# Antibody Fv variants against mRNA interferase

Target, mRNA interferase: MNEIFVRGNIYLANLNPSRGAEVGKVRPVLVIQSNKLNEINYSTVNILPLTTALMNDEFLRLRVVKRNKLSHDSDVLCTQFRALDIGKFTSSAIATLNADEMQQIEQKIEWILGFND

Starting Fv, numbered sequentially along each chain: VH: EVQLVESGGGLVQPGGSLRLSCAASGFTLSDYDMNWVRQAPGKGLEWVGEIEVALDIITTHYAESVKGRFTISRDDSKNSLYLQMNSLKTEDTAVYYCARTVGYDTSGGHHYYYFDPWGQGTTVTVSS VL: DIVMTQTPLSLSVTPGQPASISCKSSQSVLEFGEFDLLNWVLQKPGQSPQRLIYEVSNRASGVPDRFSGSGSGTDFTLKISRVEAEDVGVYYCMQILWPSTFGQGTKLEIK

All structures and effects were predicted by computation, not measured by experiment.

## Heavy-chain glycine 103 to phenylalanine

Predicted affinity declined sharply from the starting design, which remained the baseline. Gly103 in CDR-H3 had formed a backbone-to-backbone hydrogen bond with target Val23, and the variant could not be placed reliably on the target. Such a close backbone approach probably left no room for an aromatic ring.

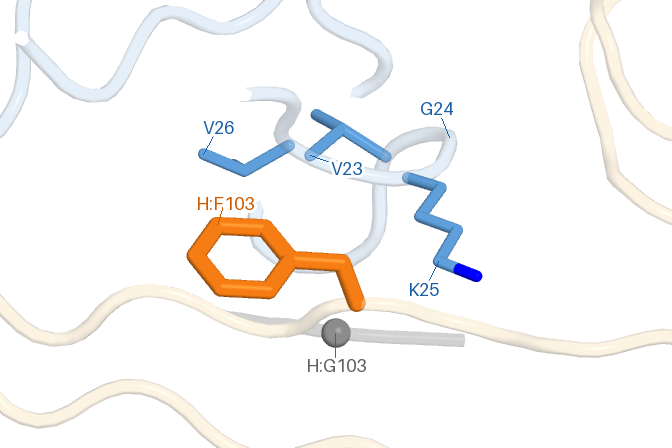
Heavy-chain glycine 103 to phenylalanine beside target Val23 to Val26, with the old residue gray, the new one orange and the target blue. Dashes in these pictures mark polar contacts in a single prediction; the discussion ignores those that don't recur across predictions.

## Heavy-chain leucine 55 to glycine

Under this substitution, the modelled interface became weaker, and the baseline stood. Leu55 in CDR-H2 had rested against target Leu15 and Arg82 and shared a backbone hydrogen bond with Leu15. The variant's binding position was uncertain, so lost packing was only a possible explanation.

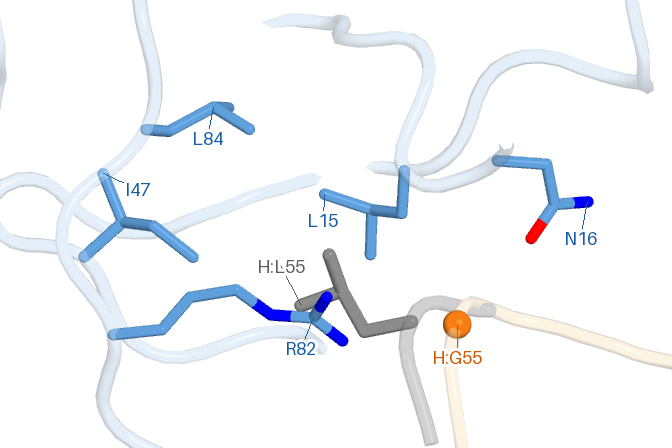
Heavy-chain leucine 55 to glycine, with target Leu15, Asn16 and Arg82.

## Heavy-chain serine 30 to glycine; light-chain leucine 97 to arginine

The computed verdict was a roughly equivalent binder, and the pair was not kept. Neither original residue had held a steady contact. Gly30 only grazed target Pro17, as Arg97 did target Ser71 and His72. Heavy-chain Glu52 gained a salt bridge to target Lys25, perhaps offset by light-chain Glu31 losing its hydrogen bond to target Ser71.

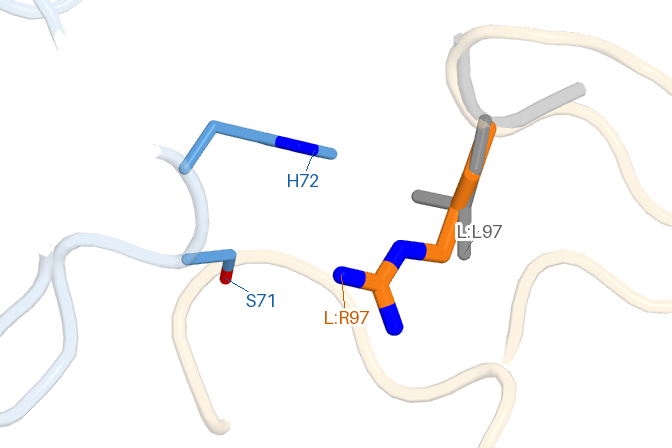
Light-chain leucine 97 to arginine, with target Ser71 and His72.

## Heavy-chain leucine 55 to glycine, aspartate 105 to lysine and histidine 111 to valine

Owing to these substitutions, the predicted complex strengthened, and all three entered the baseline. Gly55 traded leucine's contacts for a backbone hydrogen bond to target Asn16. In CDR-H3, Lys105 bonded backbone to backbone with target Ala21, which aspartate had only brushed, and position 111 shifted its packing from target Val26 and Thr90 to Val23. Heavy-chain Gly26 also gained a hydrogen bond to target Arg19. Since Gly55 alone had been unfavorable, the gain probably depended on one or both of its partners.

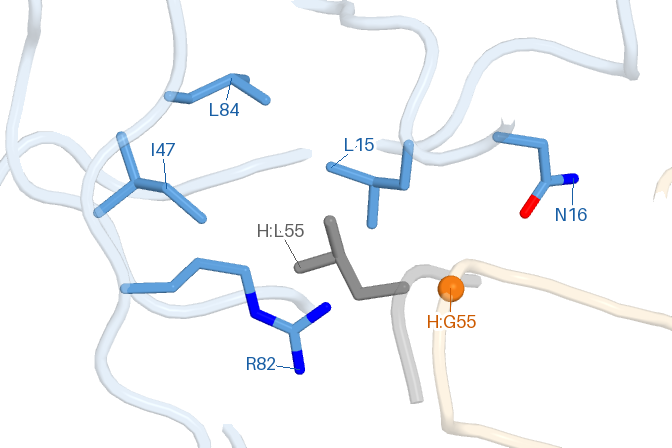
Heavy-chain leucine 55 to glycine, near target Leu15, Asn16 and Arg82.

## Heavy-chain glycine 55 to threonine and lysine 105 to valine

Expected affinity fell far below the baseline, which was retained. Val105 preserved the backbone bond to target Ala21, but Thr55 lost the bond to target Asn16, and neighboring heavy-chain Val53 lost its bonds to target Asn16 and Arg27. Branched threonine may have distorted CDR-H2, although its effect was not isolated.

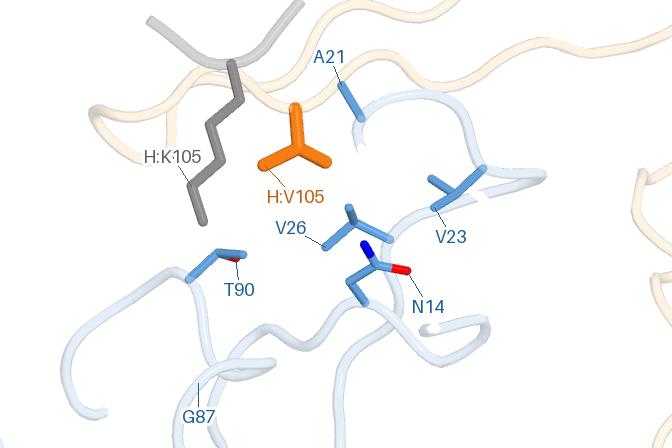
Heavy-chain lysine 105 to valine, with target Ala21, Val23 and Thr90.

## Heavy-chain threonine 101 to leucine; light-chain leucine 37 to arginine

With this pair, the predicted interface became stronger, and both were carried forward. Leu101 packed against target Lys25, where the baseline's threonine had no lasting contact, plausibly because leucine suited the hydrocarbon stretch of the lysine side chain. Packing on target Val26 passed from light-chain Phe35 to heavy-chain Val111. Light-chain position 37 made no steady contact before or after, so any contribution was probably indirect.

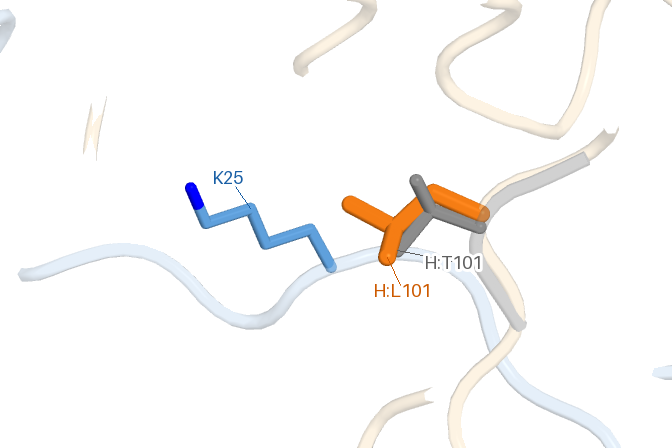
Heavy-chain threonine 101 to leucine, with target Lys25.

## Heavy-chain valine 102 to lysine and lysine 105 to methionine; light-chain glutamate 31 to histidine

The prediction was a severely impaired binder, leaving the baseline unchanged. Lys102 added a salt bridge to target Glu22, which valine had only packed against, and Met105 kept its backbone bond while adding contact with target Val23. His31 lost glutamate's hydrogen bond to target His72. The contacts were mostly gains and did not explain so large a decline.

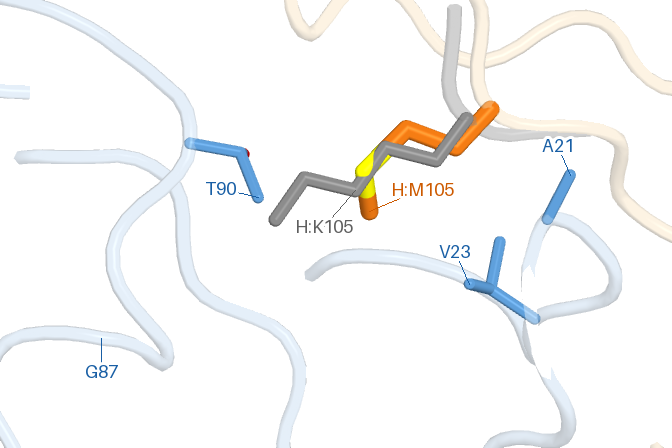
Heavy-chain lysine 105 to methionine, with target Ala21 and Val23.

## Heavy-chain tyrosine 113 to threonine; light-chain phenylalanine 32 to valine

These substitutions greatly weakened the modelled complex and were dropped. Tyr113 had lain against target Lys25 and hydrogen-bonded to the backbone of target Val26. Phe32 in CDR-L1 had covered a hydrophobic patch of target Leu12, Pro28 and Ile94. No dependable binding arrangement emerged, and the smaller side chains presumably could not replace one or both rings.

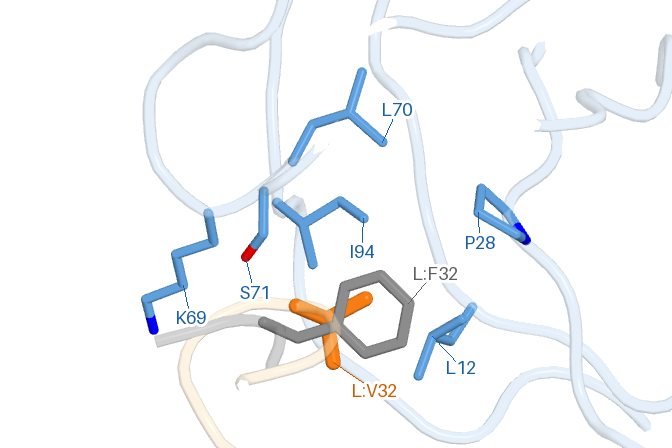
Light-chain phenylalanine 32 to valine, with target Leu12, Pro28 and Ile94.

## Heavy-chain tyrosine 32 to alanine and glycine 103 to phenylalanine

Computed affinity declined steeply, and the baseline held. Tyr32 in CDR-H1 had packed against target Val23 and Gly24, the segment whose backbone Gly103 engaged. As with Phe103 alone, the Fv could not be positioned with confidence, so the separate cost of Ala32 remained unknown.

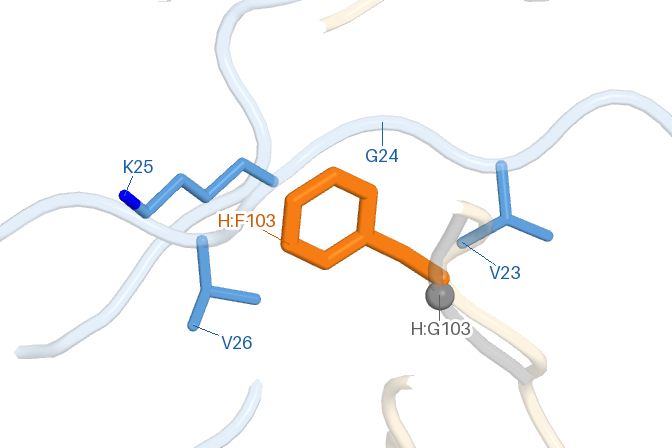
Heavy-chain glycine 103 to phenylalanine, with target Val23, Gly24 and Lys25.

## Heavy-chain aspartate 31 to glutamate and tyrosine 113 to phenylalanine

Under these substitutions, the predicted interface became much weaker, and neither was adopted. Glu31 retained contacts with target Asn16 and Pro17 and reached target Arg19 for a salt bridge. Phe113 still packed against target Lys25 but, lacking a hydroxyl, lost the bond to the target's Val26 backbone. That loss was a plausible cause, though light-chain Glu31 also lost its bond to target His72.

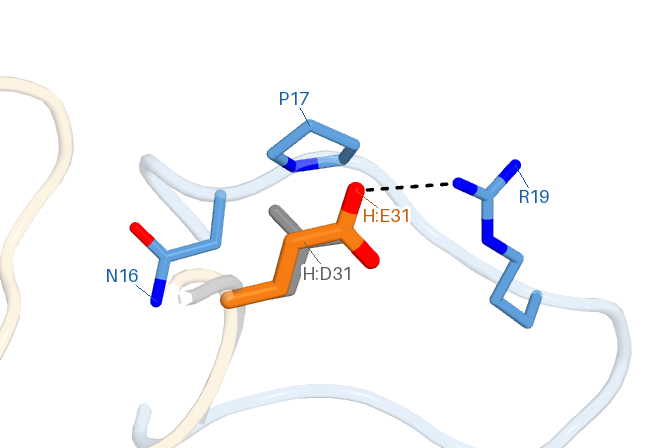
Heavy-chain aspartate 31 to glutamate, with target Asn16, Pro17 and Arg19.

## Light-chain leucine 97 to arginine

The computed verdict was an improved binder, which became the baseline. Leu97 in CDR-L3 had scarcely reached target His72, whereas the longer, polar arginine packed against it and hydrogen-bonded to the backbone of target Ser71. Arg97 had brought no gain alongside heavy-chain Gly30 in the starting design, suggesting that its benefit depended on the surrounding sequence.

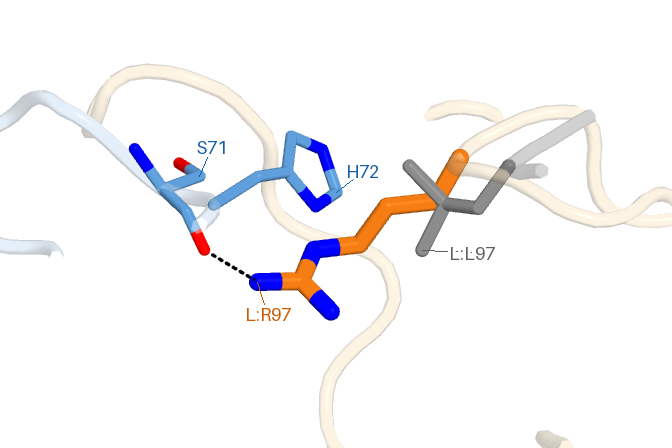
Light-chain leucine 97 to arginine, beside target Ser71 and His72.

## Heavy-chain lysine 105 to tyrosine and tyrosine 113 to asparagine

Owing to this pair, the modelled complex weakened markedly, and the baseline stayed. Tyr105 kept lysine's contacts and added packing against target Thr90. Asn113, however, only skimmed target Lys25 and lost the bond to target Val26, while heavy-chain Val111 left target Val23. Although polar, asparagine was probably too short to stand in for tyrosine.

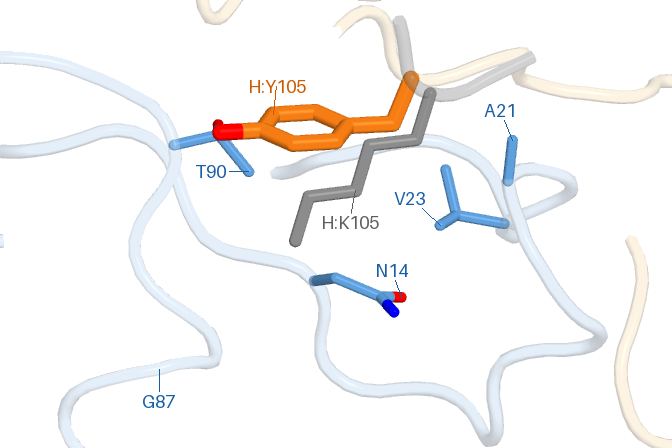
Heavy-chain lysine 105 to tyrosine, with target Ala21, Val23 and Thr90.

## Heavy-chain lysine 105 to alanine

Predicted affinity declined from the baseline, so lysine was retained. Ala105 preserved both the backbone bond to target Ala21 and the packing against target Val23, leaving the result unexplained by contacts. Lysine's length or charge may have mattered.

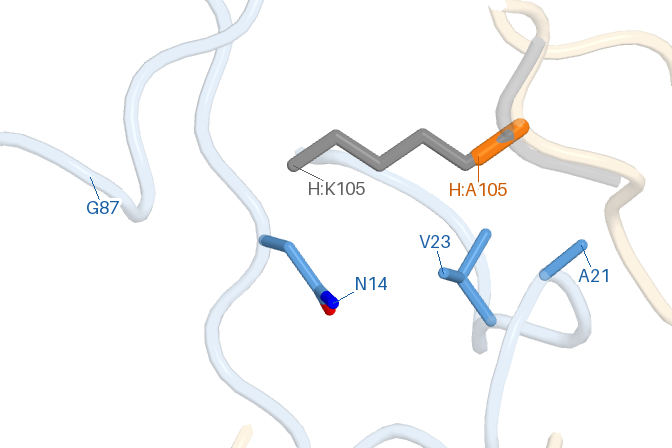
Heavy-chain lysine 105 to alanine, with target Asn14, Ala21 and Val23.

## Heavy-chain tyrosine 104 to isoleucine; light-chain proline 99 to histidine

With these substitutions, the modelled interface became stronger, and both were kept. Tyr104 had packed against target Ala21, whereas Ile104 only brushed Ala21 and Glu22. Light-chain position 99 had no steady contact in either form. Its neighbor Trp98 gained packing against target His72, as did heavy-chain Tyr32 against target Gly24, but light-chain Arg97 lost its bond to target Ser71. Replacing proline may have let CDR-L3 resettle, though the contacts gave no clear explanation.

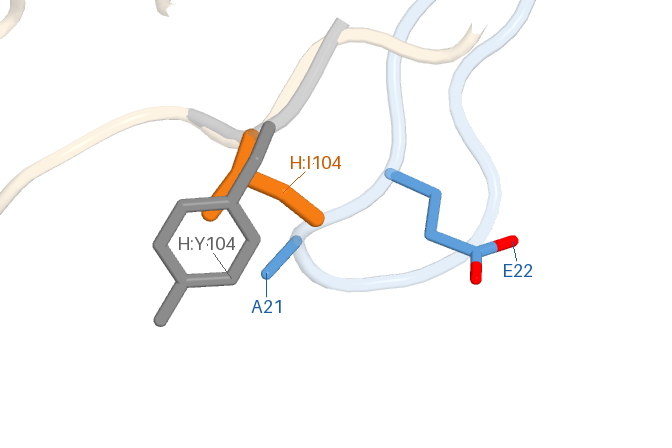
Heavy-chain tyrosine 104 to isoleucine, with target Ala21 and Glu22.

## The combined substitutions

This last variant was the best overall, with predicted binding far stronger than at the start. It carried heavy-chain Gly55, Leu101, Ile104, Lys105 and Val111, and light-chain Arg37, Arg97 and His99.

Final Fv: VH: EVQLVESGGGLVQPGGSLRLSCAASGFTLSDYDMNWVRQAPGKGLEWVGEIEVAGDIITTHYAESVKGRFTISRDDSKNSLYLQMNSLKTEDTAVYYCARLVGIKTSGGHVYYYFDPWGQGTTVTVSS VL: DIVMTQTPLSLSVTPGQPASISCKSSQSVLEFGEFDRLNWVLQKPGQSPQRLIYEVSNRASGVPDRFSGSGSGTDFTLKISRVEAEDVGVYYCMQIRWHSTFGQGTKLEIK

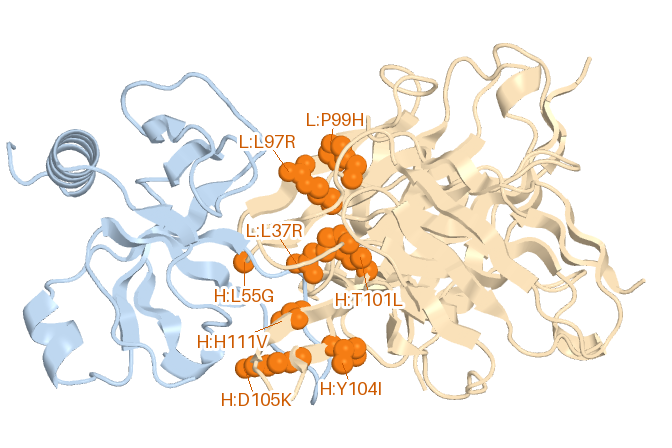
The final complex, with the target pale blue, the binder pale orange and side chains differing from the start as orange spheres.

## What the predictions favored

The predictions favored a heavy-chain CDR-H3 lying along target Ala21 to Val26, with glycine at 103 for backbone pairing, lysine over alanine at 105, and both ring and hydroxyl at Tyr113. Aliphatic residues at 101 and 111 belonged to favorable combinations. Around them, heavy-chain Arg100 paired with target Glu22, heavy-chain Asp33 and Glu52 with target Arg27, and heavy-chain Ile57 packed against target Pro49 and Leu77. The light chain supplied aromatic Phe32 for the hydrophobic patch, and Glu31, Arg97 and Trp98 around target His72.

The predictions disfavored bulk at heavy-chain 103 and every variant replacing heavy-chain Tyr113 or light-chain Phe32, although neither was changed alone. Extra salt bridges did not rescue variants that gave up existing hydrogen bonds.